# Designing a nanobody against a VOC family protein

The target was a VOC (vicinal oxygen chelate) family protein from Actinomycetota. The site spanned strands bearing aromatic and aliphatic side chains, along with the surrounding loops.

Target sequence: MTQTATPNPVTWFEIHSADPDRTKAFYGSVFGWTFDDSMPGYSMIDLGDGAPIGGGIAHNDNQYPNDAVFLVQVPDVAAALAAVTEHGGSVVAEQQQTPIGLTFGYAANPDGSVFGVWCPPAE

Starting nanobody: QVQLVETGGGLVQAGGSLRLSCAASGNISSFLNMGWYRQAPGKQRELVAAILLQRTLYYADSVQGRFTISRDNAKNAVYLQMNSLTPEDTAVYFCNAEGEAEPGSGEFYDYWGQGTQVTVSS

Here is the predicted structure of the unmutated complex.
């Protein structure tokens, strides 16, 4: 068994909402966040270049709860989802891929808390 | 509708450098991923460099250590600094921006520039 040298980092967060406009108004009022809505169904949060991670607000399409989740960067999404299941969690959404080749998926820990995983494109 | 316009291409001798710029008509902070592709004659378009999830830098093995991708939100632009160029880098370079319409949906929107020619002579 080989030890990994570095823990897999959290590099993104997402807020899933049945009412994204209301959610944006709330976070804008409380924390001064601003949003770029140039993409349907997903609002990027402008936290400035100095923020350690970025995030977005997405319509949950009645398929996911209203929640806020982190996404962990992993070397292999399918392997990470399998490891989640092996350790008592569950898969919420199997691996999917964007046109650039980024892969991602969503899982829940044994208590049911949802999080995501993602991986950069393979060579 | 977002438009992406690449500039900075041209003819350069091997070992030289070029800096490509991609100016966007829309706000680049709204895109999940932005990148540079290239296409040499007779070859498929390939991803060269990207800024993934607005912060994580990706480079193809063939350009690692020689190319640097960056962005400037104030100027609404993405750059590709290309150093130590070789004739194998000759291609049309395209800027690309993409984002996710809904989480888990698999539906993404992307935009492409028209491309800028880079020619590296021996």
């Amino acid at each position: 068994m080989t030890q990994t040298a570095t823990p897999n980092p959290v590099t993104w967060f997402e807020i899933h909402s049945a009412d994204p406009d209301r959610t944006k108004a709330f976070y804008g009022s409380v924390f001064g966040w601003t949003f770029d809505d140039s993409m349907p169904g997903y609002s990027m949060i402008d936290l400035g270049d100095g923020a350690p991670i970025g995030g977005g607000i997405a319509h949950n399409d009645n398929q996911y709860p209203n929640d806020a989740v982190f996404l962990v960067q992993v070397p292999d999404v399918a392997a990470a989802l399998a490891a989640v299941t092996e350790h008592g969690g569950s898969v919420v959404a199997e691996q999917q891929q964007t046109p650039i080749g980024l892969t991602f998926g969503y899982a829940a820990n044994p208590d049911g808390s949802v999080f995501g995983v993602w991986c950069p494109p393979a060579e | 509708q977002v438009q992406l316009v690449e500039t900075g291409g041209g003819l350069v001798q091997a070992g030289g450098s070029l800096r490509l710029s991609c100016a966007a008509s829309g706000n680049i902070s709204s895109f999940l991923n932005m990148g540079w592709y290239r296409q040499a004659p007779g070859k498929q378009r390939e991803l060269v460099a990207a800024i993934l999830l607005q912060r994580t830098l990706y480079y193809a093995d063939s350009v690692q250590g020689r190319f640097t991708i960056s962005r400037d939100n104030a100027k609404n632009a993405v750059y590709l600094q290309m150093n130590s160029l070789t004739p194998e880098d000759t291609a049309v370079y395209f800027c690309n921006a993409e984002g996710e319409a809904e989480p888990g949906s698999g539906e993404f929107y992307d935009y492409w520039g028209q491309g800028t020619q880079v020619t590296v002579s021996s």

Structures and binding outcomes alike were computed, and none was measured. Numbering is sequential along each chain rather than following an antibody scheme. Substitutions were always in the binder, and each variant was compared with the parent sequence, meaning the best design up to that point.

## The three CDRs

The first variant changed Asn27 to His and Ser30 to Asp in CDR1. Both original residues touched target Asp36, with Asn27 hydrogen-bonding to it and Ser30 to target Ser38. Placed in the parent sequence, the pair shifted predicted binding very unfavorably and was dropped. No reliable complex emerged; repulsion between the new Asp and target Asp36 may have contributed.

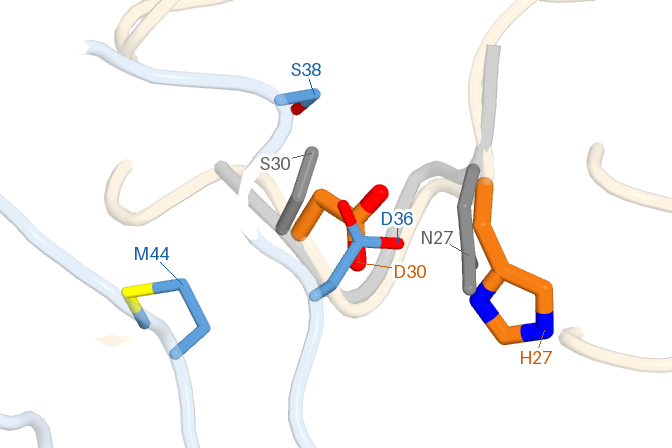
Asn27 to His and Ser30 to Asp near target Asp36 and Ser38, with old side chains gray, new ones orange and target residues blue. Throughout, dashed lines are the polar contacts of just the one model drawn; a bond that most other predictions lack is treated as absent in the text.

In CDR3, Gly99 to Tyr and Ala101 to Lys replaced residues that grazed target Met39 and Pro40, respectively. When introduced, they severely impaired modelled binding and were discarded. The binder's placement became uncertain, perhaps because the larger side chains lacked room.

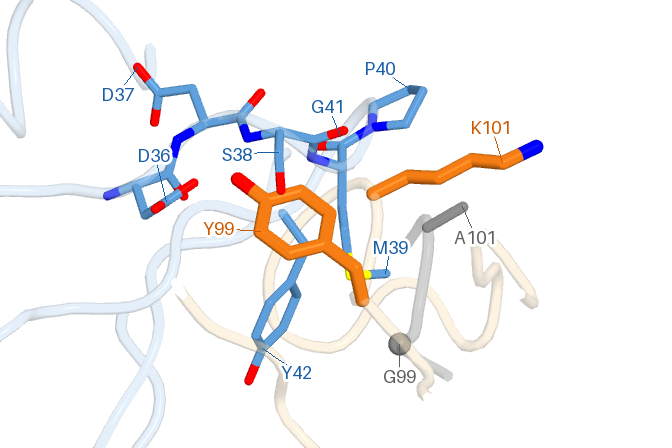
Gly99 to Tyr and Ala101 to Lys beside target Met39, Pro40 and Tyr42.

Tyr59 to Leu altered a CDR2 residue with no consistent target contact. It was expected to lower affinity sharply, so Tyr stayed. No dependable binding mode was found, which the contacts did not explain.

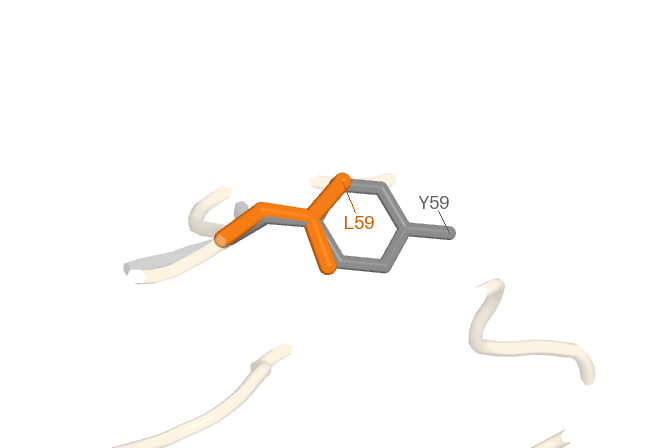
Tyr59 to Leu, with no target residue close enough to draw.

## The CDR3 loop

Pro103 to Arg replaced a residue resting against target Ala58. It shifted predicted binding favorably and entered the parent sequence. Arg hydrogen-bonded to target His16 and lay against it and Tyr106, probably benefiting from a reach and hydrogen-bond donors that proline lacks.

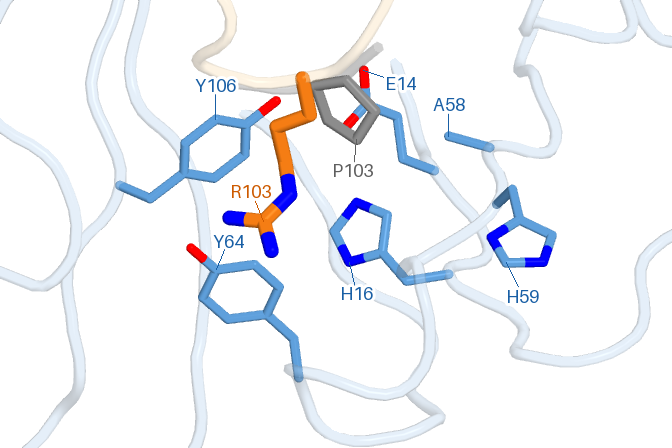
Pro103 to Arg among target His16, Ala58 and Tyr106.

Next came Glu102 to Ile, where the binder's carboxylate sat near target Asp61. This improved modelled binding and was kept. Ile touched target Gly41, and the likely benefit was relief from repulsion between like charges.

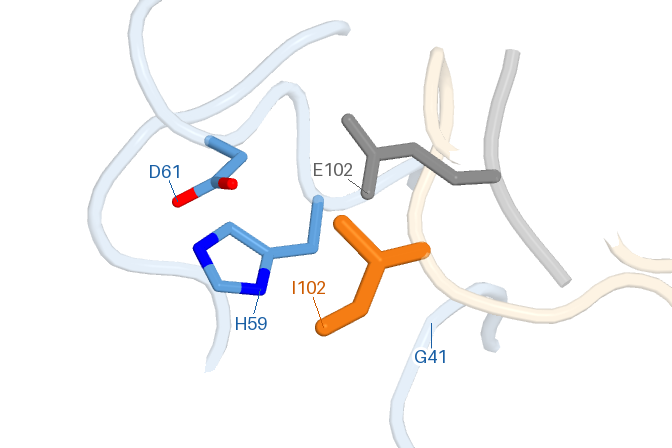
Glu102 to Ile near target Gly41 and Asp61.

Glu100 to Ala was paired with Ala101 to Ile. The Glu leaned on target Tyr42, while Ala101 brushed target Gly41 and Tyr42. The pair was expected to raise affinity, and both were carried forward. Ala100 still touched Tyr42, Ile101 reached target Phe104, and the binder's Gly104 and Ser105 gained backbone hydrogen bonds to target Gln96. Added hydrophobic contact could have helped, as could removing an acid that started out near target Glu14.

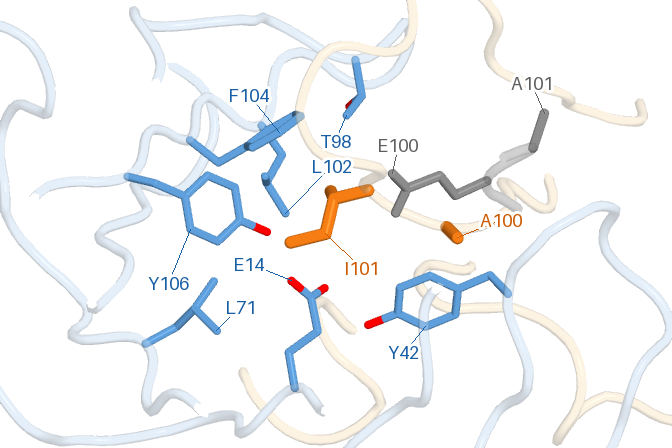
Glu100 to Ala and Ala101 to Ile near target Glu14, Tyr42 and Phe104.

Leu32 to Asn, in CDR1, came with Ile102 to Arg. Leu32 contacted target Trp12 and Met44, while Ile102 only skimmed target Pro40, Tyr42, Gln96 and Phe104. Together they shifted predicted binding favorably and joined the parent sequence. Asn32 retained only Met44. Arg102 lay along target Gly41, Tyr42 and Ala58, hydrogen-bonded to the His59 backbone and formed a salt bridge with Asp61. Charge complementarity was a plausible cause, although neither substitution was tested alone.

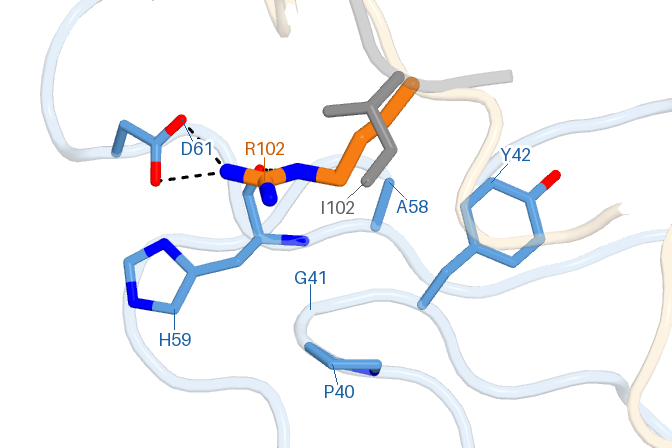
Ile102 to Arg with target Tyr42, Ala58, His59 and Asp61.

## CDR2 and the flanking loops

Leu53 to Thr changed a CDR2 residue nestled against target Trp12, Leu102 and Trp118. It greatly impaired modelled binding and was rejected. The complex could not be placed reliably, suggesting that this hydrophobic patch needed a larger, nonpolar partner.

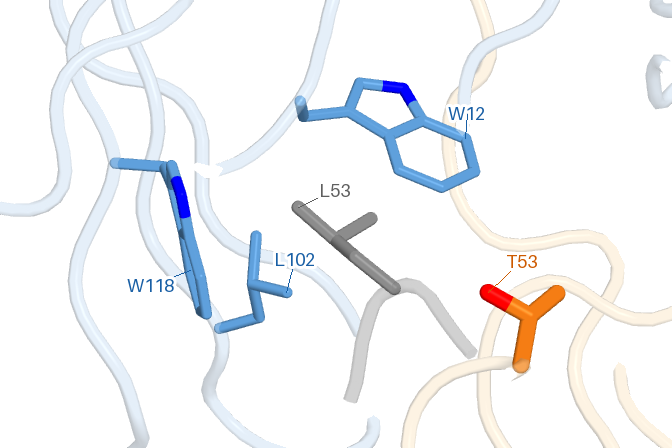
Leu53 to Thr against target Trp12, Leu102 and Trp118.

Asn27 to His returned on its own, again replacing a hydrogen-bond partner of target Asp36. It was expected to leave affinity about the same and was not adopted. His preserved that bond, and binder Ser29 gained one to the same acid. This made Ser30 to Asp the likelier culprit in the first variant, though the parent sequence had since changed.

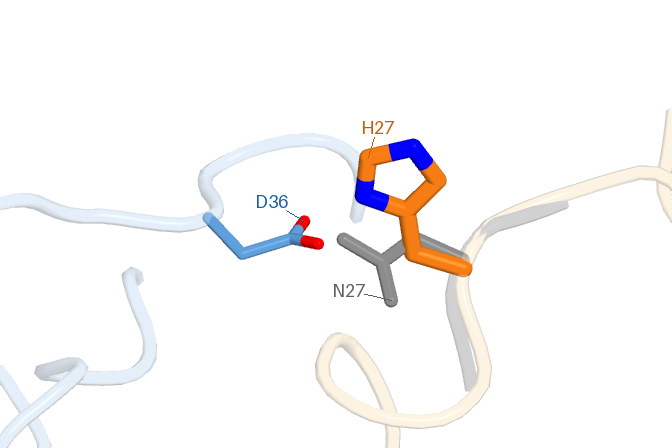
Asn27 to His beside target Asp36.

Gln54 to Trp accompanied Arg102 to Gln. Gln54 touched target Trp12 and Met44, and Arg102 held the salt bridge to target Asp61. The pair shifted predicted binding strongly for the worse and was set aside. Trp added target Met39 and Tyr42, while Gln102 moved to target Phe104 and Tyr106. The lost salt bridge or crowding by Trp may have been responsible, since binder Phe31 also lost target Met39.

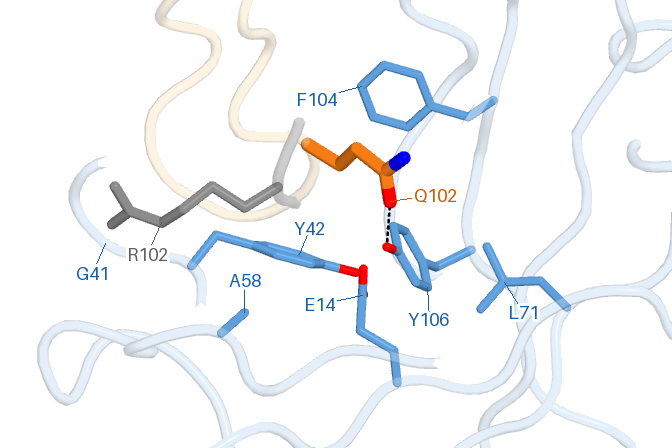
Arg102 to Gln among target Tyr42, Ala58, Phe104 and Tyr106.

Tyr58 to Thr was combined with Ser105 to Glu. Tyr58 lay against target Pro121 and hydrogen-bonded to Glu123, while the Ser105 backbone bonded to target Gln96. The substitutions impaired modelled binding and were not kept. Neither new residue made lasting contact, and framework Leu47 lost target Ile100 and Pro121. Thr was probably too short to replace the ring, though Glu105 could have shared the blame.

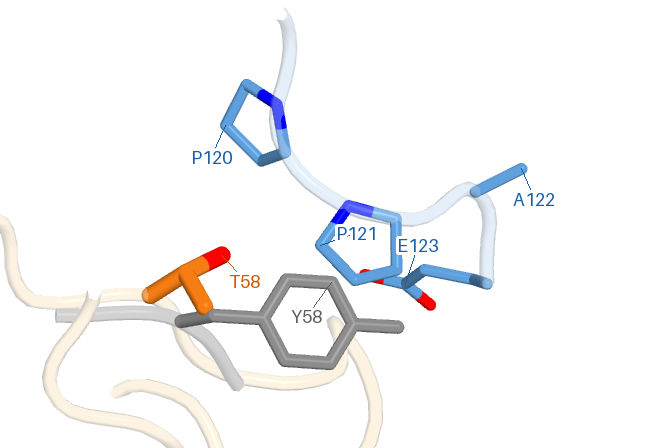
Tyr58 to Thr near target Pro121 and Glu123.

Ser30 to Arg and Gln54 to Val followed. Ser30 contacted target Asp36 and Ser38, and Gln54 spanned target Trp12 and Met44. Affinity was expected to fall steeply, so the parent sequence stood. Arg gained backbone hydrogen bonds from the target's Asp37 and Ser38, but Val lost Met44 and binder Gly104 lost its bond to target Gln96. The new bonds apparently could not offset losses elsewhere.

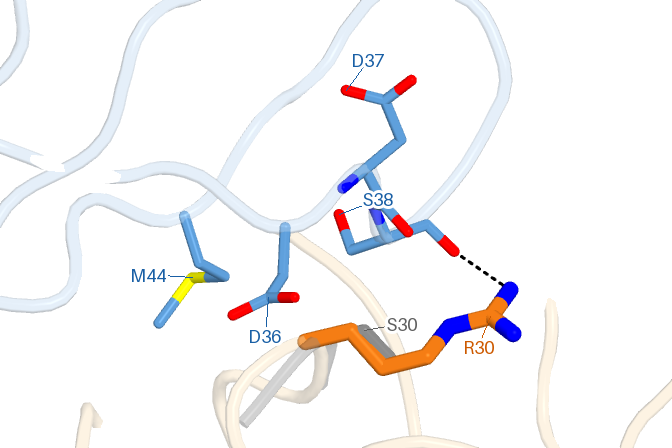
Ser30 to Arg beside target Asp36, Asp37 and Ser38.

Another variant made Asn33 to Thr and Leu53 to Gly. Asn33 touched target Ile100, and Leu53 covered the target's Trp12, Leu102 and Trp118. The pair shifted predicted binding very unfavorably and was dropped. No convincing complex formed, consistent with Gly leaving the hydrophobic patch bare, though Thr33's effect was not isolated.

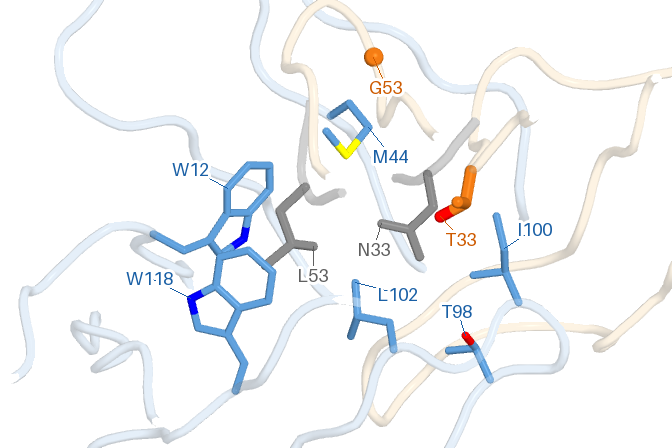
Asn33 to Thr and Leu53 to Gly near target Trp12, Ile100, Leu102 and Trp118.

## Where CDR3 and CDR2 met the strands

Ile101 to Ser and Arg102 to Ser replaced residues that engaged target Thr98 and Phe104, and the target surface around Asp61, respectively. They impaired modelled binding and were discarded. Ser101 made only glancing contacts, while Ser102 touched target His59 and hydrogen-bonded to Asp61. Small polar groups seemingly could not replace both a hydrophobic contact and a salt bridge.

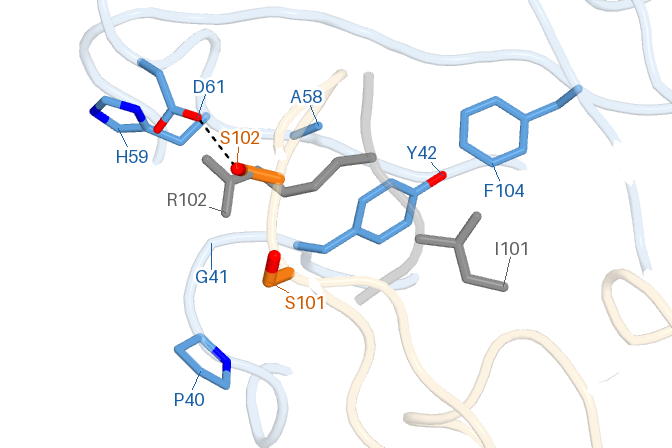
Ile101 to Ser and Arg102 to Ser near target His59, Asp61 and Phe104.

Leu53 to Lys was tried with Asn96 to Arg. Leu53 sat against target Trp12, Leu102 and Trp118, whereas Asn96 just grazed target Ile100. The pair was expected to lower affinity drastically and was rejected. The binding mode was unresolved; burying a charge in that hydrophobic patch was probably costly, and Arg96 may have added to the cost.

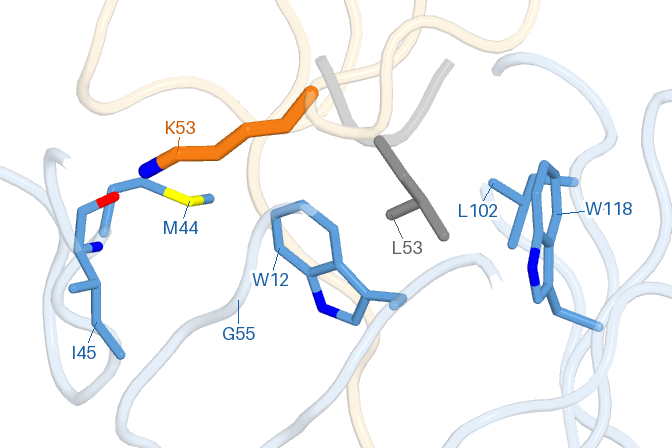
Leu53 to Lys facing target Trp12, Leu102 and Trp118.

Leu52 to Gln came with Arg102 to Met. Leu52 contacted target Ile100, Trp118, Pro120 and Pro121, while Arg102 paired with target Asp61. They shifted predicted binding heavily for the worse and were not retained. No trustworthy complex emerged, plausibly because one substitution put an amide on a nonpolar surface and the other removed the salt bridge.

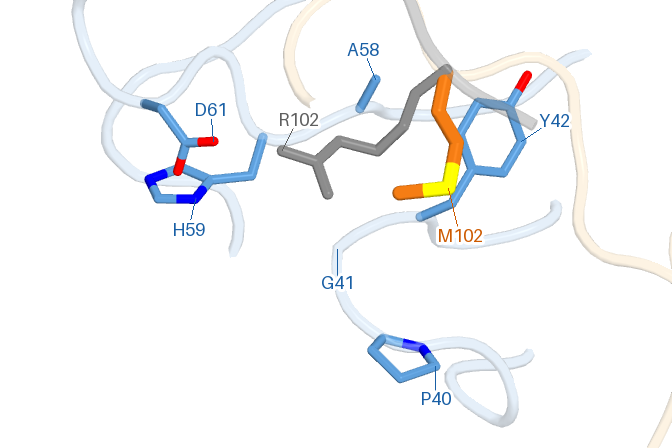
Arg102 to Met near target Tyr42, His59 and Asp61.

## The whole interface

The best design carried Leu32 to Asn, Glu100 to Ala, Ala101 to Ile, Glu102 to Arg and Pro103 to Arg. It had a confidently modelled interface and was predicted to bind far better than the starting nanobody.

Final sequence: QVQLVETGGGLVQAGGSLRLSCAASGNISSFNNMGWYRQAPGKQRELVAAILLQRTLYYADSVQGRFTISRDNAKNAVYLQMNSLTPEDTAVYFCNAEGAIRRGSGEFYDYWGQGTQVTVSS

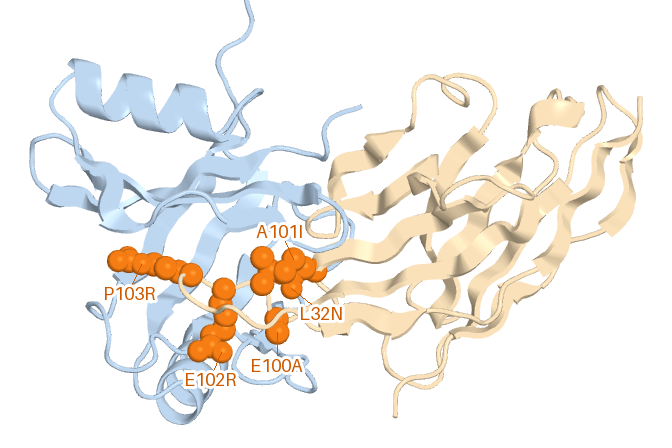
The final complex, with the target pale blue, the binder pale orange and side chains that differ from the start as orange spheres.

The predictions favored hydrophobic CDR2 residues: Leu53 against target Trp12, Leu102 and Trp118, and Leu52 against target Ile100, Trp118 and the nearby prolines. They also favored keeping binder Ser30, Gln54, Tyr58 and Tyr59, although only Tyr59 was tested alone.

In CDR3, they favored a small neutral residue at 100, an aliphatic one at 101 against target Phe104, and Arg at 102 opposite target Asp61. Position 103 suited a long Arg, which ended up against target Tyr64, Ala93 and Tyr106.

They disfavored acids facing target Asp61 and probably Asp36, small or polar replacements for the CDR2 leucines and, more tentatively, bulky aromatics at binder positions 54 and 99.